The target is a MAP3K HisK-N-like globin domain-containing protein from an unclassified Rotaria.

Target sequence, possibly a single domain of the protein: MVFEPARNLAPQVSIDDCRRLELANILRDKESREALIGQWMFLIEEKNETELLNIEKLLILLAGICDYLDQANANSLEHALDQICNRTTMDSDLRIDLERSFYLFVKAANNVLSSRNFQPPHVLFALDNVIRRIVEQLVGLIRPGSFSLYISY

Starting minibinder: MTEEELLENIEERYYDLKKELDEAIKNDEPFSKSFLFRIDHLMDIYEAIVDSSDNKERIVKGYSKLKDLRDRAKEYKLDLERR

Predicted structure:
């Protein structure tokens, strides 16, 4: 007896992709987005040493993160980084603050989702996994012509 | 991914961080500038899930291990700065 359908559907497509799309939709919601940007900017002002990022830049980054969540497509995020900084001349303090800001995004998103009773552990895990991949690829995003943003499932 | 798989993933990242620090100390070199906030991030994840988890003891233990690793890294960083 050959039984393929359930196994083929579950591991390749369903749960992580559904969580990523659902998360992107939540983060695009106007109230969640405004709360997230506020919390994210607050944490950045508290932790970062540079003044590279402001609310307008965070909105551009968030749009890129949401596109990456939704479509596993880094183009918007790469474009956002080009608008925020000169990737070829970014010094180490700016690079570290940018990396820290992506981790602070996970904390900000969790704070907002918790306050709105959106606390499924699977949502937090999906967000952590996506952001961790973005951070791991960050060196490639900084050096034009040699980077690729690896899509992880 | 289940909570069990999440906890296993965090525990694996802890051992990778511990190995990274151990190698930095063995080679008498500074660890990555991102090292401490990668630890902080994992501790934040534990804080986010502990109240709703059936695995509270495992989470508290993992959090304590990350805190100890962070303290150990801070002590090593200070030792390097004094040389």
């Amino acid at each position: 007896m050959v039984f393929e359908p359930a196994r083929n559907l579950a591991p390749q497509v369903s749960i992580d992709d559904c969580r990523r799309l659902e998360l992107a939709n939540i983060l695009r919601d106007k109230e969640s987005r405004e709360a997230l940007i506020g919390q994210w900017m607050f944490l950045i002002e508290e932790k970062n040493e540079t003044e590279l990022l402001n609310i307008e830049k965070l909105l551009i980054l968030l749009a890129g993160i949401c596109d990456y969540l939704d479509q596993a497509n880094a183009n918007s995020l790469e474009h956002a980084l080009d608008q925020i900084c000169n990737r070829t001349t970014m010094d180490s303090d700016l690079r570290i603050d940018l990396e820290r800001s992506f981790y602070l995004f996970v904390k900000a998103a969790n704070n907002v989702l918790s306050s709105r009773n959106f606390q499924p552990p699977h949502v937090l895990f999906a967000l952590d996994n996506v952001i961790r991949r973005i951070v791991e690829q960050l060196v490639g995003l900084i050096r034009p012509g040699s980077f690729s943003l690896y899509i992880s499932y | 991914m289940t909570e069990e798989e999440l906890l296993e993933n965090i525990e694996e990242r802890y051992y990778d961080l511990k190995k990274e620090l151990d190698e930095a100390i063995k080679n008498d070199e500074p660890f990555s500038k991102s090292f401490l906030f990668r630890i902080d991030h994992l501790m934040d994840i534990y804080e986010a899930i502990v109240d709703s988890s059936d695995n509270k003891e495992r989470i508290v233990k993992g959090y304590s291990k990350l805190k100890d690793l962070r303290d150990r890294a801070k002590e090593y960083k200070l030792d390097l700065e004094r040389r």

Every structure and outcome here is computed by a model, and none has been confirmed by experiment.

What happens when the binder's Met1 goes to Trp and Lys33 to Ala? The model finds this variant far less likely to bind than the starting design. Met1, in the opening loop, rests against the target's Phe125, and Lys33, on helix 2, against the target's Ile96. With both replaced, the binder has no reliable placement, and neither substitution can be singled out. The starting design remains the template, the best design so far and the base for the next trial.

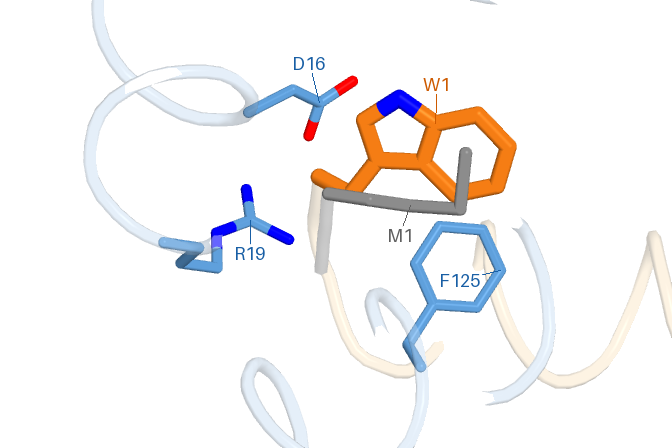
Met1 to Trp, overlaid on the template's pose, with the old side chain gray, the new one orange and the target's Asp16, Arg19 and Phe125 blue. In every panel, a dashed line is a polar contact in that particular model; the text follows the consensus of the predictions, so the two can differ.

How does His41 to Asn, on helix 2, fare? Predicted binding becomes far less likely. The histidine lies against the target's Tyr103 and Val106 and hydrogen bonds to its Asp128, whereas the variant cannot be placed with confidence. Asparagine can also form hydrogen bonds, so the missing feature is probably the ring's reach or packing surface.

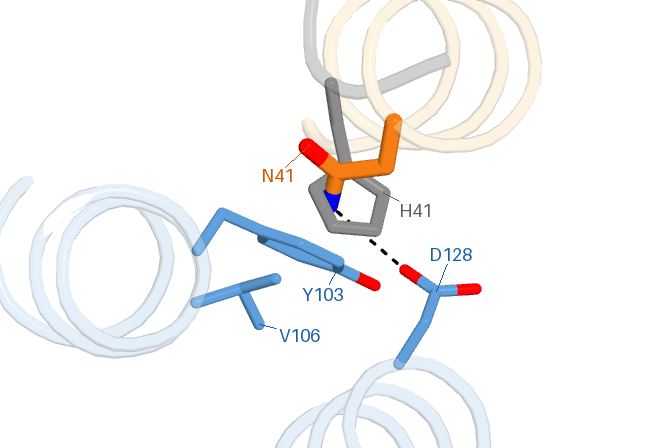
His41 to Asn, with the target's Tyr103, Val106 and Asp128.

What does Leu6 to Phe do on helix 1? It makes the design far more likely to bind, by the model. Leucine touches only the target's Phe125, while phenylalanine reaches its Asp128 as well, and the binder's Glu3 now also settles against Phe125. A broad aromatic ring plausibly covers this patch more fully than a branched aliphatic chain. The Phe6 variant becomes the template.

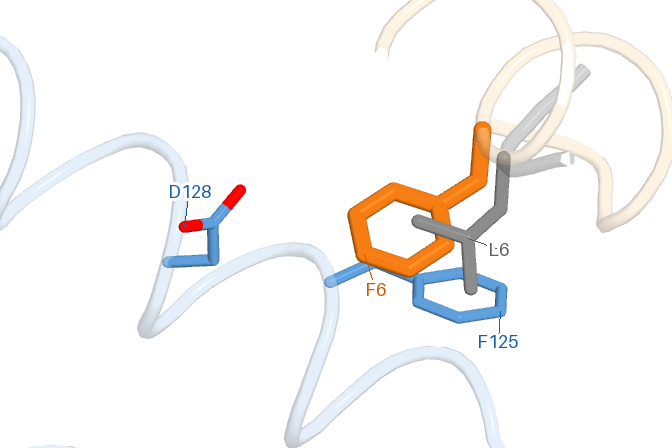
Leu6 to Phe, beside the target's Phe125 and Asp128.

What if Arg13 to Trp is combined with His41 to Asn? The pair is predicted to be far less likely to bind. Arg13, on helix 1, forms a salt bridge with the target's Asp128 and lies against its Arg132, despite their shared positive charge. The variant gives up both polar partners of Asp128 and has no dependable pose. Asn41 was already very costly alone, so the tryptophan's own effect is unknown.

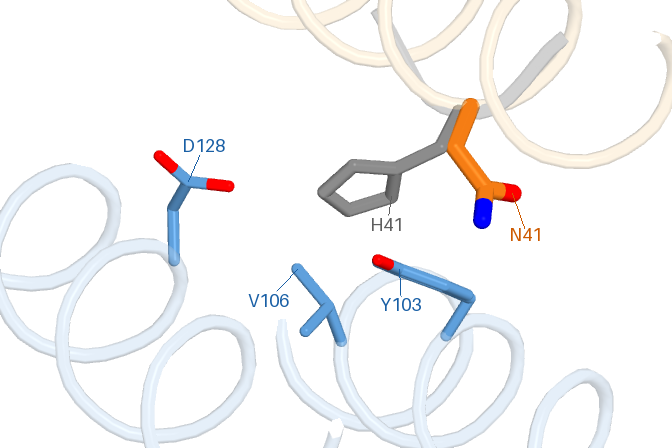
His41 to Asn, overlaid on the template's pose near the target's Tyr103, Val106 and Asp128.

How does the model respond to Arg13 to Lys? It rates binding far less likely, even though the charge is conserved. The lysine stays against the target's Arg132, but its salt bridge goes to the target's Glu136 instead of Asp128. This suggests that the choice of partner matters, and that arginine's longer, forked side chain is better shaped to meet Asp128.

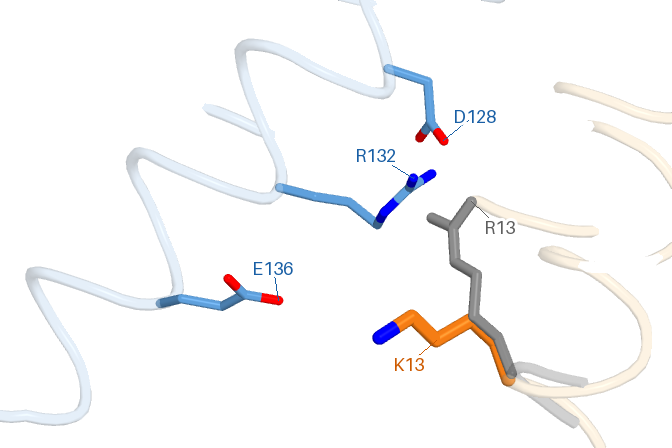
Arg13 to Lys, with the target's Asp128, Arg132 and Glu136.

What comes of Phe6 to Leu together with Arg13 to Asn? This design is far less likely to bind in the prediction. It removes the ring that covers the target's Phe125 and Asp128, along with the salt bridge to that aspartate, and no trustworthy pose emerges. The earlier single substitutions suggest that both changes contribute.

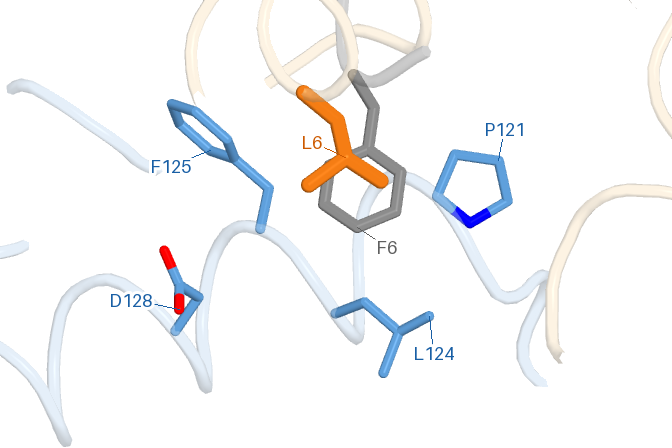
Phe6 to Leu, near the target's Pro121, Leu124, Phe125 and Asp128.

Does Ile45 to Leu, on helix 2, change the picture? By the model, binding is about as likely as before. Leucine keeps isoleucine's contact with the target's Asp128 and adds one with its Leu124. Elsewhere, the binder's Met1 gains contact with the target's Phe125, while the binder's Arg38 leaves the target's Tyr103. Either isomer seems to fit, and the template keeps Ile45.

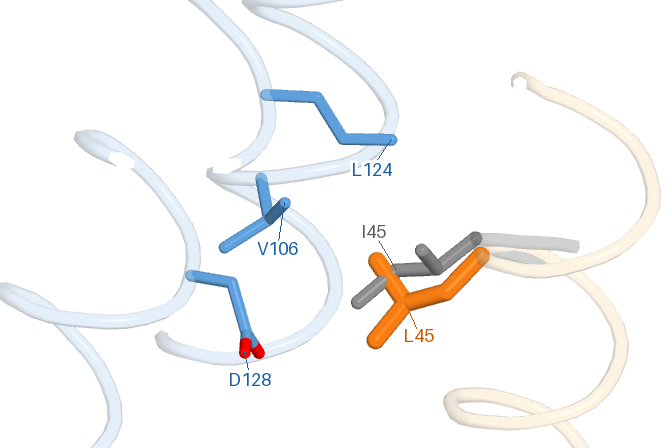
Ile45 to Leu, with the target's Val106, Leu124 and Asp128.

What about Lys77 to Arg, on helix 3? The predicted chance of binding is essentially unchanged. Neither side chain makes a steady contact with the target, so exchanging one positive residue for another presumably goes unfelt at the interface. Lys77 stays.

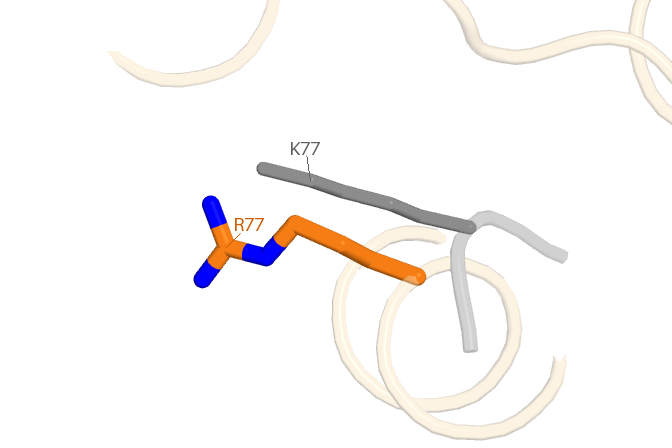
Lys77 to Arg, with no target residue near enough to draw.

How do Lys33 to Tyr and Ile45 to Val work together? They leave the design far less likely to bind, according to the model. In the current template, Lys33 leans on the target's Ile96 and forms a salt bridge with its Asp93, while Ile45 meets the target's Asp128. The variant's placement is uncertain. Tyrosine lacks the charge and valine has less reach, and either loss could be responsible.

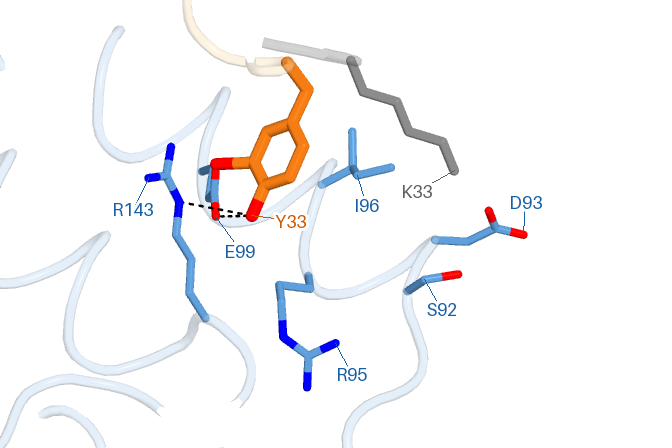
Lys33 to Tyr, with nearby target residues including Asp93, Ile96 and Glu99.

What follows from Asp44 to Arg, on helix 2? Binding is far less likely in the model. The aspartate sits against the target's Lys107 and forms a salt bridge with it, and with arginine there is no convincing pose. The likely cause is the charge reversal, which would turn an attraction into a repulsion.

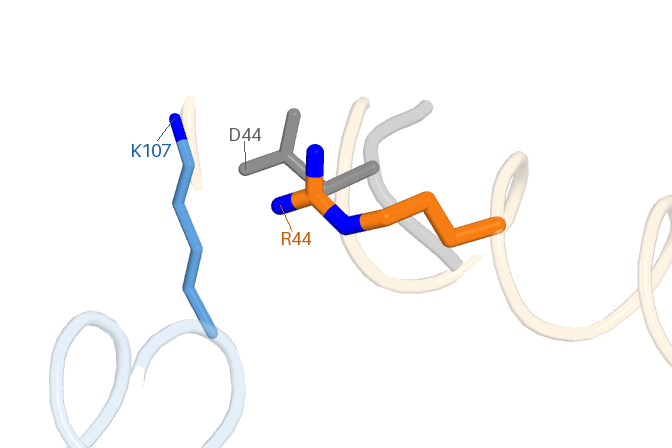
Asp44 to Arg, beside the target's Lys107.

And Ser34 to Arg, on the same helix? The model finds it about as likely to bind as the template. Serine only grazes the target's Ile96 and Glu99, whereas arginine lies against both and forms a salt bridge with Glu99. The binder's Arg38 also pairs with that glutamate, but loses its contact with the target's Tyr103. The gains and the loss may cancel, and Ser34 is retained.

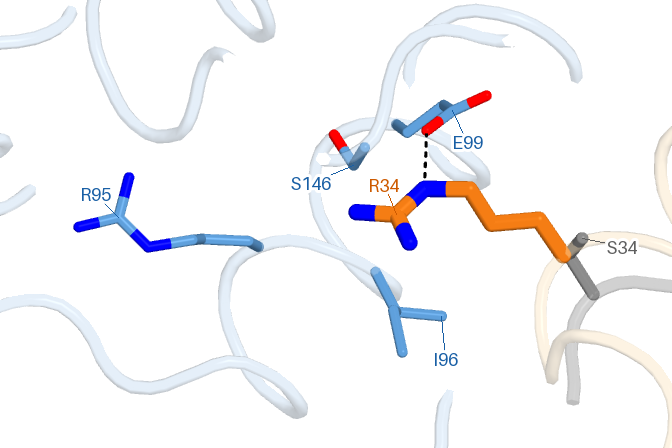
Ser34 to Arg, with the target's Arg95, Ile96, Glu99 and Ser146.

Where do Phe37 to Asn and Ala48 to Lys, both on helix 2, lead? The result is far less likely to bind, by the model. Phe37 nestles among the target's Ile96, Glu99, Arg100 and Tyr103, and Ala48 lightly brushes the target's Asn110 and Leu124. The variant adopts a different pose in which neither new residue holds a steady contact. Losing the ring is a plausible cause, but so is fitting a long, charged lysine in place of alanine.

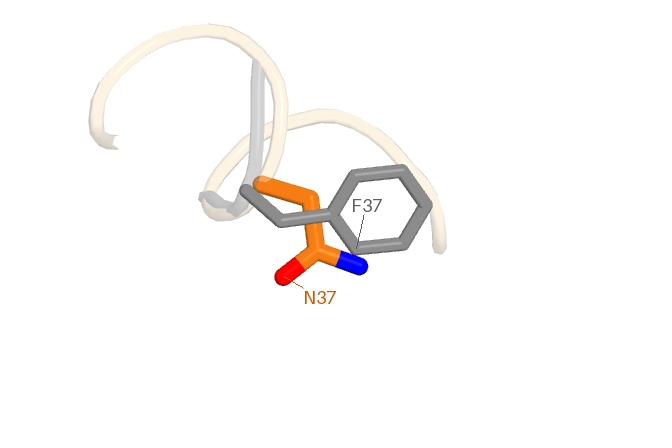
Phe37 to Asn, with the old binder overlaid on the new pose and no target residue close enough to draw.

What is the effect of Phe37 to Tyr? The design becomes less likely to bind in the prediction. Tyrosine keeps phenylalanine's contacts with the target's Ile96, Glu99, Arg100 and Tyr103, and adds a hydrogen bond to the backbone of Ile96. These contacts do not explain the decline, though a partly buried hydroxyl can cost more in lost hydration than its new bond repays.

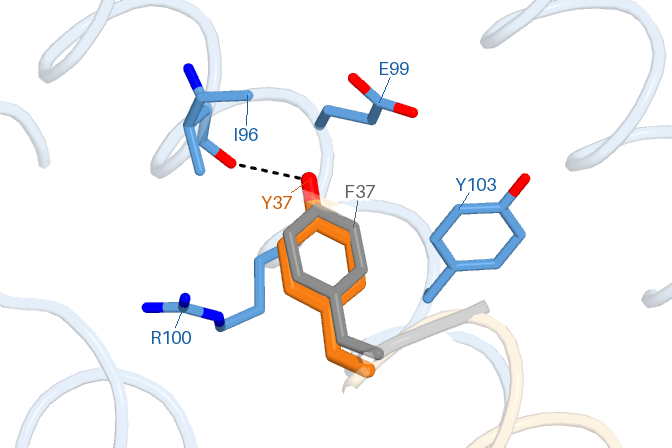
Phe37 to Tyr, among the target's Ile96, Glu99, Arg100 and Tyr103.

How does Arg13 to Leu compare with the template? It is predicted to be less likely to bind. Leucine still touches the target's Arg132 but cannot form the salt bridge with its Asp128. The binder's Met1 gains a backbone hydrogen bond to the target's Asp16, and its Ile45 reaches the target's Leu124, without making up the difference. The setback is smaller than with lysine, perhaps because leucine puts no positive charge beside Arg132.

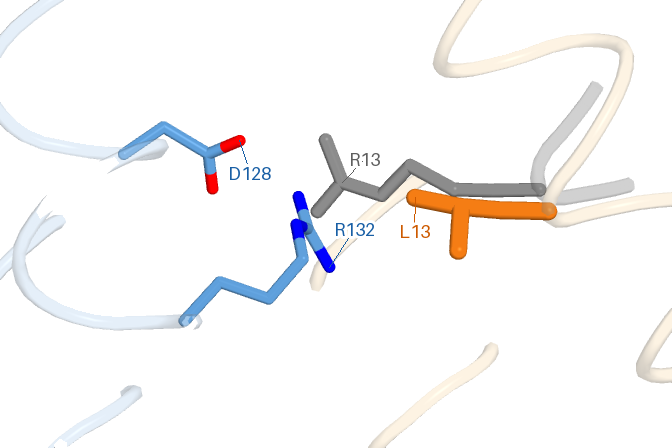
Arg13 to Leu, with the target's Asp128 and Arg132.

What if Thr2 to Phe accompanies Arg13 to Leu? The model judges the combination far less likely to bind than the template. Thr2, in the opening loop, just skims the target's His122 and Phe125, while phenylalanine presses against the target's Ile15 and His122, and the pose shifts. Leu13 again touches the target's Arg132 with no salt bridge. Since Leu13 alone costs less, the new ring appears to add harm, possibly by drawing the binder out of position.

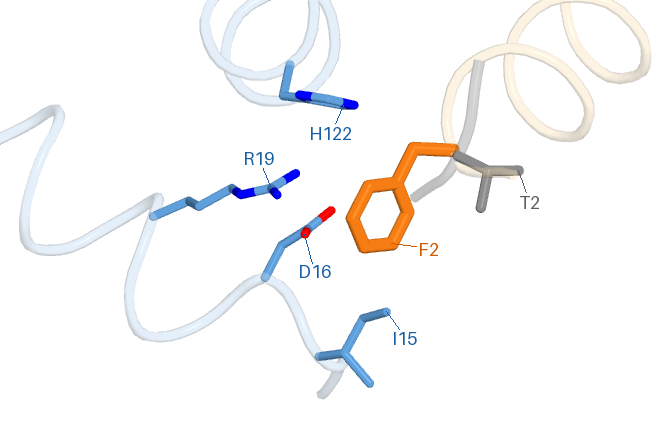
Thr2 to Phe, near the target's Ile15, Asp16, Arg19 and His122.

Does Arg38 to Leu, on helix 2, make a difference? The modelled likelihood of binding stays about level. Leucine rests on the target's Tyr103 as arginine does, although the binder's Phe37 loses touch with the target's Ile96. Position 38 seems to contribute through packing more than charge. The template keeps Arg38.

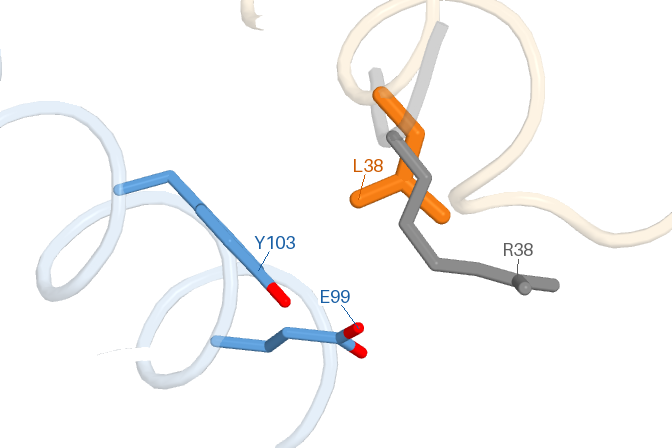
Arg38 to Leu, beside the target's Glu99 and Tyr103.

What happens with Phe37 to Arg plus Arg38 to Lys? Predicted binding is far less likely. Both original residues touch the target's Tyr103, and the variant has no reliable placement. Arginine at position 37 would replace a well-packed ring with a positive charge near the target's Arg100. That makes it the likelier cause, though this trial does not separate the two.

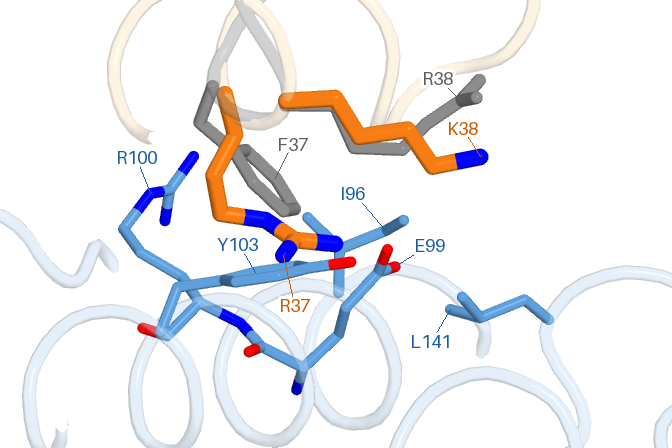
Phe37 to Arg and Arg38 to Lys, overlaid on the template's pose near target residues including Ile96, Glu99, Arg100 and Tyr103.

How do Phe35 to Asn and Phe37 to His fare on helix 2? Together they make the design more likely to bind, by the model. Position 35 has no steady target contact before or after. His37 gives up phenylalanine's contacts with the target's Ile96 and Glu99, but stays against its Arg100 and Tyr103 and hydrogen bonds to Arg100. The binder's Asp40 gains a salt bridge with the same arginine, and its Lys33 switches salt bridge partner from the target's Asp93 to Glu49. A compact polar ring may suit this partly charged site, but neither substitution is tested alone. Both enter the template.

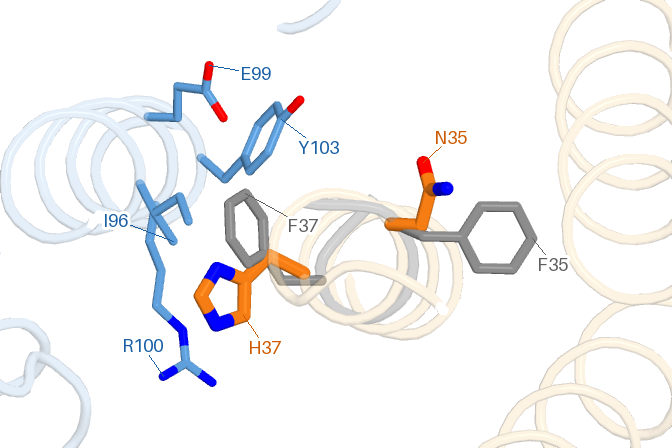
Phe37 to His and Phe35 to Asn, with the target's Ile96, Glu99, Arg100 and Tyr103.

What do Glu3 to Phe and Arg13 to Ala do on helix 1? The model considers this variant far less likely to bind. In the template, Glu3 lies against the target's Phe125 and Arg13 pairs with the target's Asp128; with both replaced, the pose is uncertain. Losing that salt bridge would fit the earlier trials, while the effect of Phe3 remains unknown.

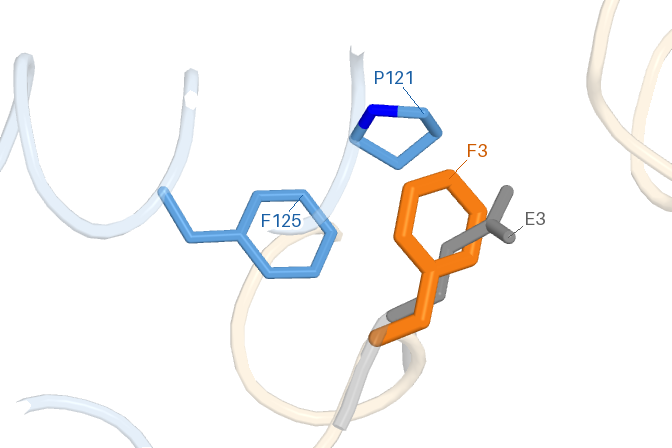
Glu3 to Phe, overlaid on the template's pose beside the target's Pro121 and Phe125.

The best design overall carries Leu6 to Phe, Phe35 to Asn and Phe37 to His. It has a confidently predicted interface and is far more likely to bind than the start, by the model.

Its sequence: MTEEEFLENIEERYYDLKKELDEAIKNDEPFSKSNLHRIDHLMDIYEAIVDSSDNKERIVKGYSKLKDLRDRAKEYKLDLERR

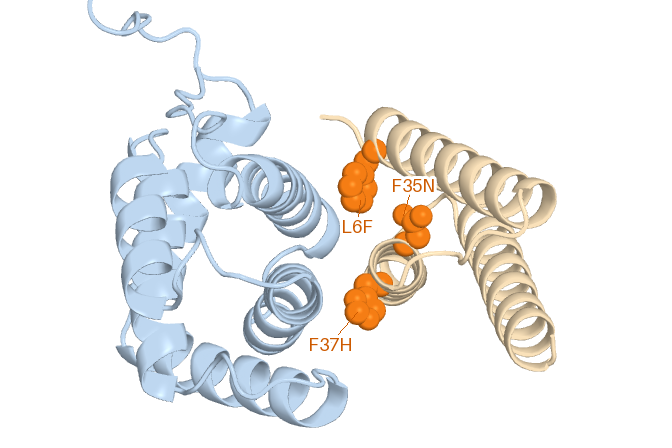
The whole final complex, with the target pale blue, the binder pale orange and the substituted Phe6, Asn35 and His37 as orange spheres.

The predictions favor a binder that surrounds the target's Phe125 and Asp128 from two helices. On helix 1, that means phenylalanine at position 6 to cover both residues and arginine at 13 for the salt bridge to Asp128. On helix 2, it means histidine at 41 to link that aspartate with the target's Tyr103 and Val106, supported by isoleucine or leucine at 45.

Along the rest of helix 2, the favored design meets the target's Arg100 and Lys107 with aspartates at 40 and 44, and keeps lysine at 33 against the target's Ile96. Position 37 does best with a ring, either phenylalanine or, in company with Asn35, histidine. Binder positions 34, 38 and 77 each tolerate the single substitution tried.

The predictions argue against replacing the binder's Arg13 or His41, reversing the charge at 44, or putting tyrosine at 37. Bulky aromatics in the first three positions also fare poorly, though they are only tested alongside other substitutions. An extra contact is not enough to make a substitution worthwhile, since several variants gain one without becoming more likely to bind in the model.